The target is a DUF4192 domain-containing protein from Actinomycetes.

Target sequence: MPTTLPKPIRLRAAGDLYAAIPHLMGFHPTESLVVLVLRDGTVSMTMRVDLPRPRHRGLLAAQLEMPLLEQGADGVILAIICAPSEHIPEELPHEPLVSTLTNSLGGHGIDVVEAVWMQACEKGAPWFCYFDLDCHGTLPDPQASAVAAACASDGNVTFESRAAMAALVTLDSVEARERRSVLLDELMNTAEPPEPGAELRRVRDAVDAVERRKGPLPDGEIVALSRALAQPEVRDACLSFAVQNRARAAERLWLDLTRSCPSPERAEPACLLAFFAYHRGDGGLASVALDVAEEACFGHSLARLLRGALSAALPPEELKTLADKAVVNARELLAAEAQSSSGRTHS

Starting minibinder sequence: MEEVRKLFNVVVDLLSKSEMKTHLEMLILITKHFQRKYNIDLPIDIDLEELKNAKEPKEVFQRMKKQLHEVFEELDRRIREQEARS

Backbone model:
């Protein structure tokens, strides 16, 4: 019998993505803007351009618009790779370029999700975020990165799956998640929880708003959704969305909440993300989402169950049975809420 | 093979701990999947709708878990027998 295989390689931090840039490009970029193109939460393409002189920033922004729109891009990550400015990190190089691109691309519905500076894509090089001074780190070895190892072992890496995995390792800052943990504790201590049907309606409304939303969810909404999904009846009812037209929007919300919710509550949207990815046949994303769930809540029962199904190679289409039963459960929750909430019941 | 042994341990642990209908439904799906994979016909006569009308729902749920555990143990035993012959 074969011995125990090595532990699977997983993306754990934002630095892993940035260290992967040379592998994504096929060379080590210098004095460059690298654009990681996102579609549906995955890197679909990468582009490298020379850093423009100030008078050409607008021209570059205009030149990027059509290729990004043709790719169906809904977001980008900007990596500026160049020599440090005199006052790092208070003054990062090419800040006006980042501002120009953010404004121009945003006007066409393409969000600059993150912008980072680094001197080089080399082990130990510092990196800093343009949008959040507390978001920084040092690069791991690009040759030893989890992405590099995965590229070598697979032989042909799909950008969509790898970008989704990278997005999960780029959780919101520790400070933001701690702030939301405090707000969530306050909410749970000061208000009686709403009925499960009302909580389900809140989640459904948030799913239906995903495509119209500009920017990140406000803290208050993240916290309210965390409370809603912490109720197992509500979480299980959300499985119903997987067999409805809102399935893609729901998966996008689960990804957003997985990045933003505090532990242990993060385990619930992470399990939902895993279920939805699994159901559509993306076992790689499902596996990474389950890692996140178990890291947030050790021994989480639904996460272990979904991992077991994945390991047993349960066909993705079999998960439809659970989603179909969740449709009935969701309707029952909403019916019970209508009778208990207002006296609008007939008599 | 080793995947079946790992999953058996997870199934046993979750059956001892689970209080959720969704968990039992998923375990039934996994058990049926193994039955098809190994061409072993072991009836699973569990209908979770019975819980809605039960006078003692917790006792009925525990009986269902025991039934499924017994099916999975027999399934594991027959899988091991098939492998011993090959």

All structures and outcomes here are computed predictions, not experimental measurements.

Round 1 puts p.Leu27Tyr into the binder's second helix, and relative to the starting design it is predicted to bind far worse. Leu27 rests against the target's Leu305, whereas tyrosine finds no stable partner, and the binder's His33 also loses the target's Pro315. A bulky ring with a polar hydroxyl may sit badly beside this greasy surface. The starting sequence remains the working design.

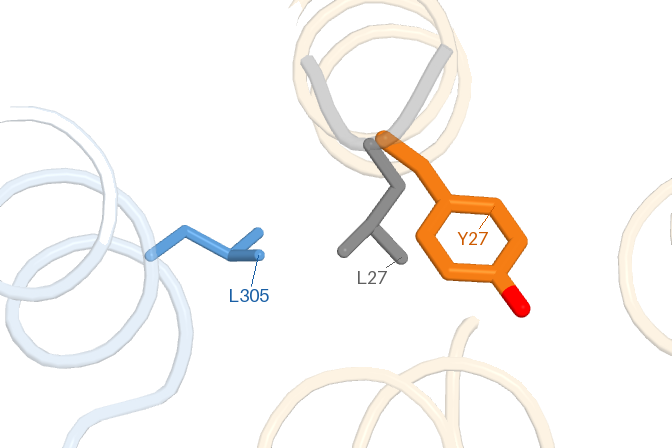
p.Leu27Tyr beside Leu305, with the old side chain in gray, the new one in orange and target residues in blue. Each close-up shows one of several predicted models, with close polar atoms joined by dashes; some don't hold up in repeat predictions, and the text doesn't count them.

In round 2, upon p.Met26Tyr and p.His33Phe, both in helix 2, the complex is predicted to form much less readily. Met26 lies against the target's Leu305, Leu319 and Leu322, and tyrosine gives up Leu319. Phe33 keeps the target's Leu314 and Pro315 but cannot replace the histidine's hydrogen bonds to the backbone of Ala312 and Ala313. Either those lost bonds or a hydroxyl among leucines could be the cost. Both mutations are dropped.

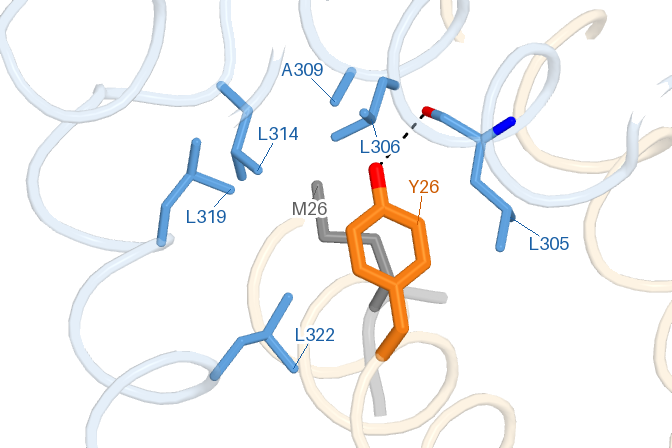
p.Met26Tyr with the target's Leu305, Leu319, Leu322 and their neighbours.

With round 3's p.Leu14Phe and p.Phe34Met in place, the modelled target is engaged less well than by the working design. In helix 1, Phe14 keeps the target's Leu305 but loses Ser301. In helix 2, Met34 only grazes the target's Ala312, which the original ring leans on. Both sites seem to fit more loosely, though the blame can't be divided, and neither change stays.

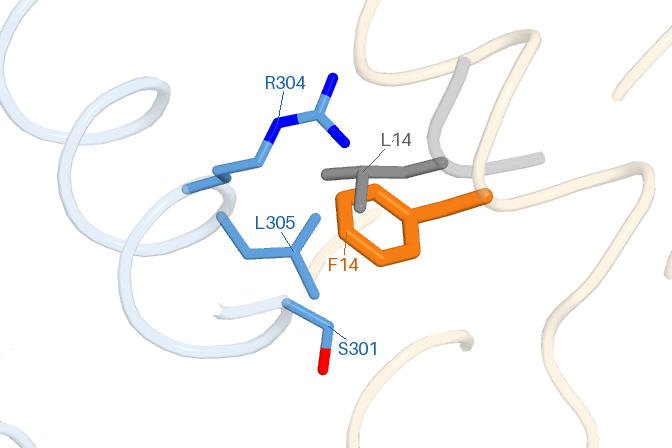
p.Leu14Phe near the target's Ser301, Arg304 and Leu305.

Round 4 is p.His69Phe, which is predicted to bind about the same as the working design. Neither side chain at this helix 4 position holds a lasting contact with the target. Elsewhere, the binder's Lys37 picks up the target's Met66 and Glu70 while His33 loses Pro315, with no evident net effect. The mutation isn't kept.

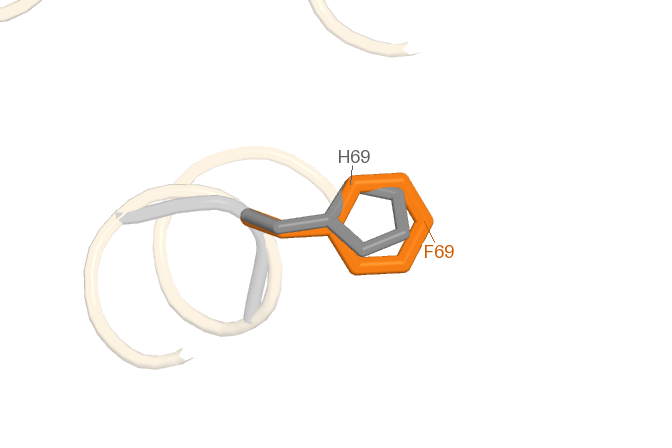
p.His69Phe, with the old binder laid onto the new pose and no target residue close enough to draw.

Upon p.Leu14Met and p.Gln62Arg in round 5, the complex is expected to form about as readily as before. Methionine, similarly greasy and more flexible, covers the target's Ser301 and Leu305 just as leucine does. Position 62, in helix 4, stays clear of the interface either way. The working design is unchanged.

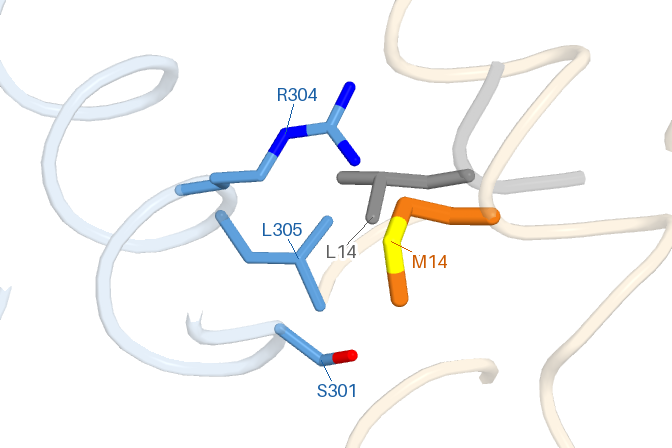
p.Leu14Met near the target's Ser301, Arg304 and Leu305.

Round 6 brings p.Met26Ile, and the target is predicted to be engaged better than by the working design. Isoleucine keeps the target's Leu305 and Leu322 but doesn't reach Leu319. The binder's Leu29 gains the target's Leu314, while Leu14 slips off Ser301. That is hardly a bigger interface, so the gain may come from a stiffer, fully nonpolar side chain settling among the leucines. This becomes the working design.

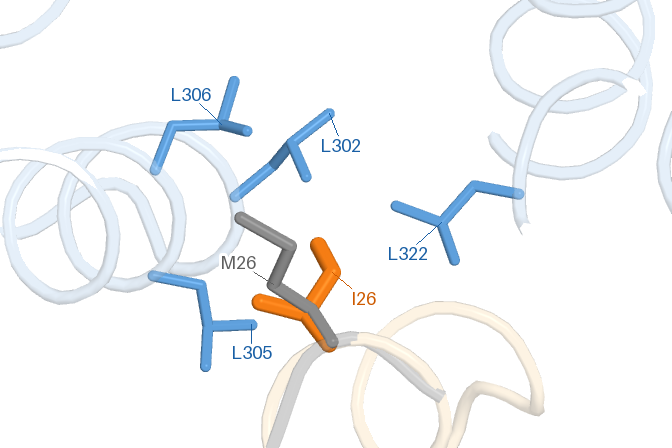
p.Met26Ile with the target's Leu302, Leu305, Leu306 and Leu322, the old binder laid onto the new pose.

Round 7 combines p.Leu27Lys and p.Leu29Val, and relative to the new working design it is expected to bind far worse. Lys27 still touches the target's Leu305, and Val29 adds Thr321 to its Leu314 and Leu322 contacts. But the binder shifts: its Asp13 loses a salt bridge to the target's Arg304, and its Leu14 leaves Arg304 and Leu305. A charge beside Leu305 is a plausible cause, although this pair doesn't isolate it. Both are discarded.

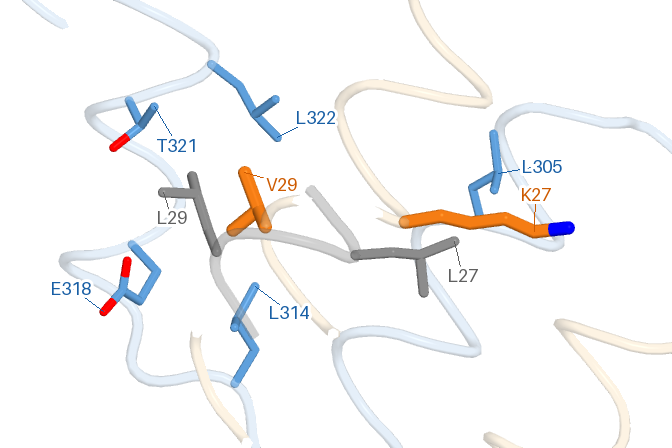
p.Leu27Lys and p.Leu29Val with the target's Leu305, Leu314, Glu318, Thr321 and Leu322.

In round 8, upon p.Ile26Asn and p.Arg36Asn, the predicted complex forms far less readily. No reliable pose emerges, so only the old contacts can be read. Ile26 sits against the target's Leu305 and Leu322, and Arg36, further along helix 2, forms a salt bridge with the target's Glu318. Small, polar, neutral asparagine would be a poor substitute in either job. The working design stands.

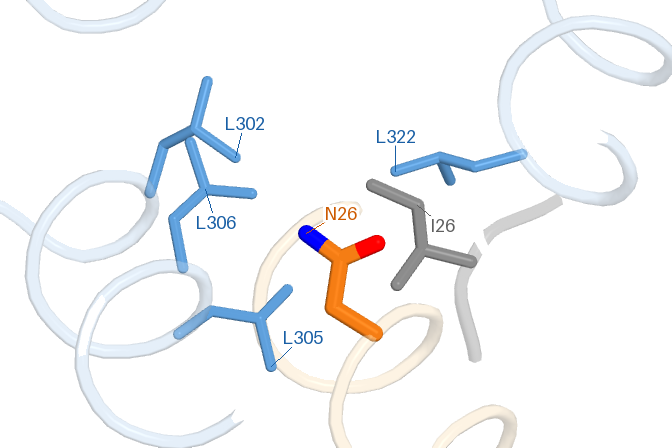
p.Ile26Asn with the target's Leu302, Leu305, Leu306 and Leu322.

With p.Leu14Gln and p.Leu29Asn in round 9, the target is expected to be engaged about as well as by the working design. Gln14 lets go of the target's Arg304 and Leu305. Asn29 keeps the target's Leu314 and trades Leu322 for hydrogen bonds to Thr321 and the Glu318 backbone. The pose moves, breaking the Asp13 salt bridge but letting the binder's Lys6 and Leu7 meet the target's Arg304. Gains and losses may simply cancel, and the pair isn't adopted.

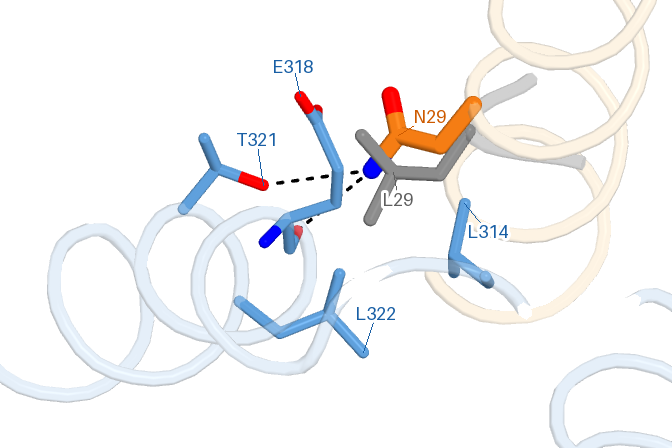
p.Leu29Asn with the target's Leu314, Glu318, Thr321 and Leu322.

Round 10, p.Lys21Arg with p.Glu25Lys, is predicted to bind much worse than the working design. At the start of helix 2, residue 21 merely brushes the target's Asn329 in either form. Lys25 keeps the glutamate's contact with the target's Leu322 but also lies against Lys325, which Glu25 pairs with in the starting design. Repulsion between the lysines is the likeliest explanation. Neither mutation is retained.

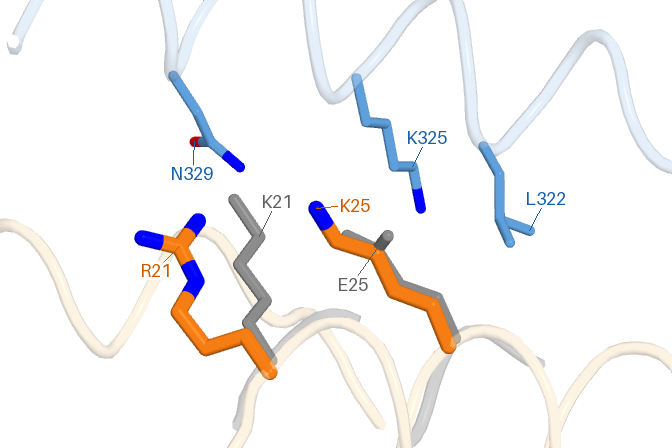
p.Lys21Arg and p.Glu25Lys with the target's Leu322, Lys325 and Asn329.

Upon round 11's p.Thr22Glu and p.Glu25Asp, the complex is computed to form far less readily. The binder's Thr22 hydrogen-bonds to the target's Asp236, and glutamate replaces that bond with a negative charge next to another. Asp25 keeps the target's Leu322 and gains a salt bridge to Lys325, which looks helpful, so suspicion falls mainly on Glu22. The pose also shifts, and both are dropped.

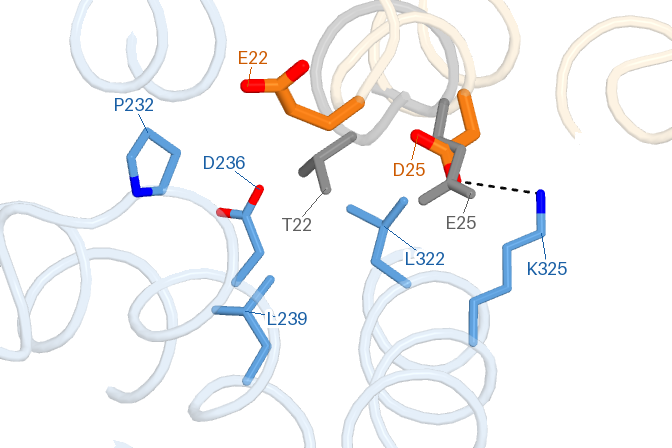
p.Thr22Glu and p.Glu25Asp with the target's Pro232, Asp236, Leu239, Leu322 and Lys325.

With p.Leu14His and p.Ile26Gln in round 12, predicted engagement of the target is far poorer than with the working design. The binder has no trustworthy placement. Both original side chains touch the target's Leu305, with Leu14 also on Arg304 and Ile26 on Leu322. Since position 14 accepts a polar residue in round 9, an amide at 26 is the stronger suspect, echoing round 8. Nothing carries forward.

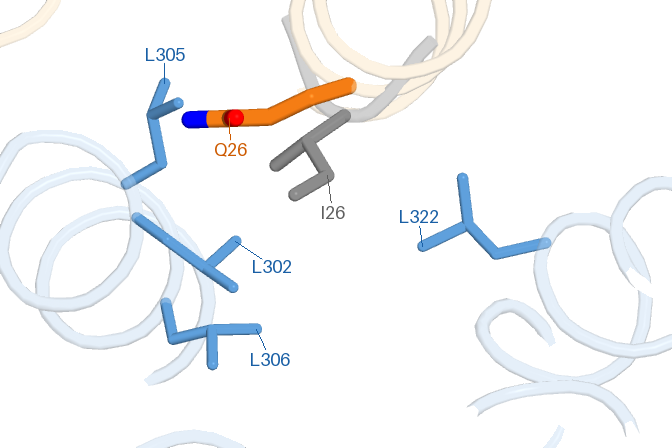
p.Ile26Gln with the target's Leu302, Leu305, Leu306 and Leu322, the variant laid onto the earlier design's pose.

Round 13 is p.Leu29Gln alone, and it is expected to bind far worse than the working design. Glutamine keeps the target's Leu314 but loses Leu322, and a regained salt bridge from the binder's Glu25 to the target's Lys325 doesn't compensate. Unlike Asn29 in round 9, this longer amide makes no hydrogen bonds to the target, so it may surrender hydrophobic contact for nothing. Leu29 stays.

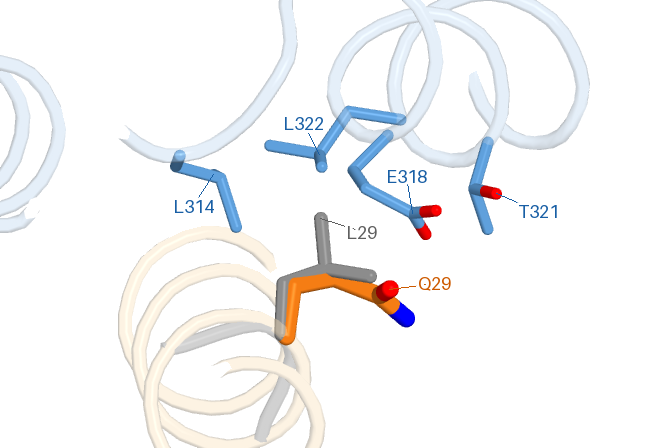
p.Leu29Gln with the target's Leu314, Glu318, Thr321 and Leu322.

Upon p.Asn9Arg and p.Leu27Phe in round 14, the modelled complex forms about as readily. Position 9, in helix 1, has no persistent target partner before or after. Phe27 loses the target's Leu305 just as tyrosine does in round 1, so that lost contact, or bulk alone, is unlikely to explain the earlier penalty. Polarity at 27 fits the pattern better. The working design doesn't change.

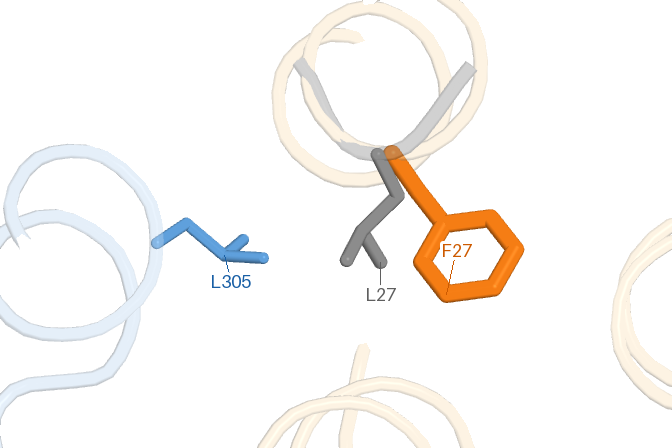
p.Leu27Phe beside the target's Leu305.

With round 15's p.Glu3Arg and p.Ser86Lys, the target is predicted to be engaged better than by the working design. Glu3 has no regular partner, but the long arginine reaches from helix 1 to donate a hydrogen bond to the backbone of the target's Ser311. Residue 86, at the C-terminus, stays off the target. The contacts point to Arg3, although it isn't tested alone. Both mutations join the working design.

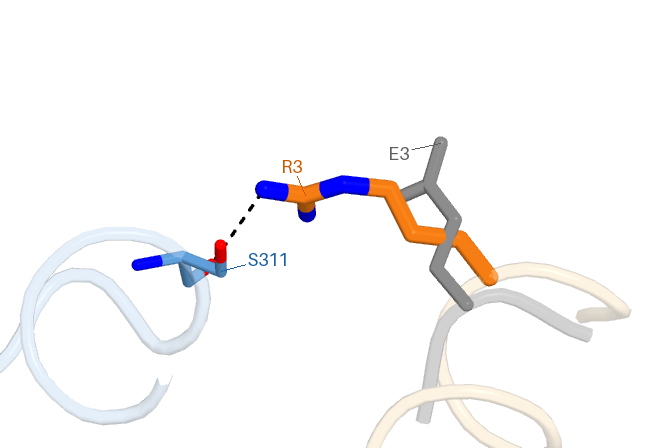
p.Glu3Arg beside the target's Ser311.

Round 16 pairs p.Ile26Phe with p.Leu29Val, and relative to the working design it is predicted to bind better. Phe26 keeps the target's Leu305 and Leu322 and extends to Leu302, Leu306, Ala309 and Leu319, apparently filling the hydrophobic pocket without tyrosine's hydroxyl. As the pose shifts, Val29 moves from the target's Leu314 and Leu322 to Glu318 and Thr321, and the binder's Leu7 gains the target's Ala309. The smaller valine may make room for the ring, so the credit belongs to the pair. Both are kept.

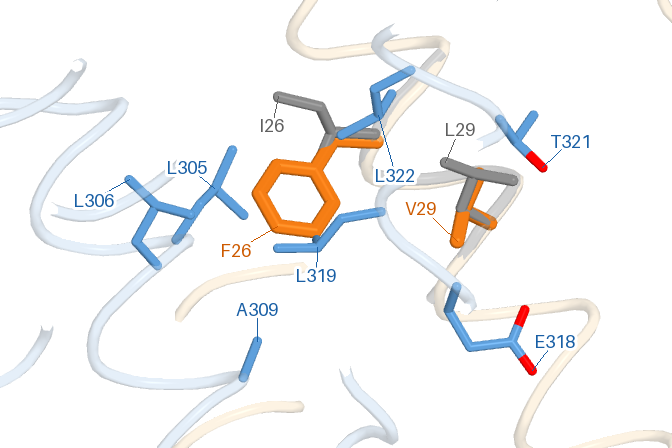
p.Ile26Phe and p.Leu29Val with the target's Leu305, Leu306, Ala309, Glu318, Leu319, Thr321 and Leu322, the old binder laid onto the new pose.

That gives the best design overall, carrying p.Glu3Arg, p.Met26Phe, p.Leu29Val and p.Ser86Lys relative to the start. It is predicted to bind far better than the starting design, with a confidently modelled interface.

Final sequence: MERVRKLFNVVVDLLSKSEMKTHLEFLIVITKHFQRKYNIDLPIDIDLEELKNAKEPKEVFQRMKKQLHEVFEELDRRIREQEARK

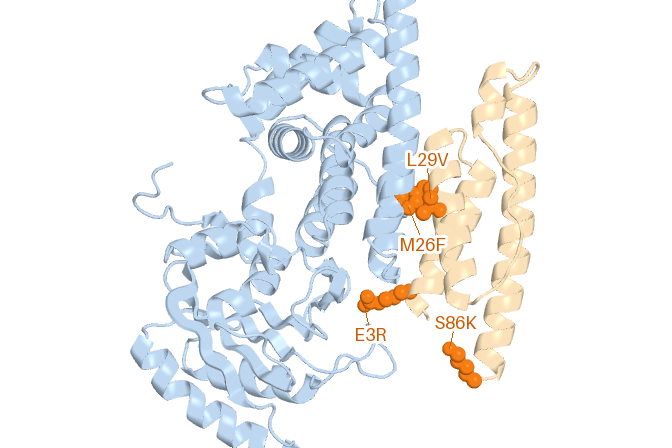
The whole final complex, with the target in pale blue, the binder in pale orange and side chains that differ from the start as orange spheres.

For this target, the predictions favor a nonpolar anchor at binder position 26, set among the target's Leu305, Leu319 and Leu322. Isoleucine improves on methionine, and phenylalanine does better still when paired with Val29. Position 27 is best left nonpolar, and position 29 suits an aliphatic side chain, or perhaps a short polar one that finds hydrogen bonds. The binder's Leu7, Val10 and Leu14 cover the target helix from Arg304 to Ala312, with some latitude at 14.

Around that core, the models favor matched polar partners, binder first: Thr22 with Asp236, Asp13 with Arg304, Arg36 with Glu318, Lys52 with Glu332, and Arg3 with Ser311 and Asp134. His33 by the target's Leu314 and Pro315 is also worth keeping. Avoid polar groups at 26 and 27, glutamine at 29, an acid at 22 and a positive charge at 25, bearing in mind that several of these are inferred from paired mutations. The changes tried at 9, 62 and 69, away from the target, bring no predicted benefit.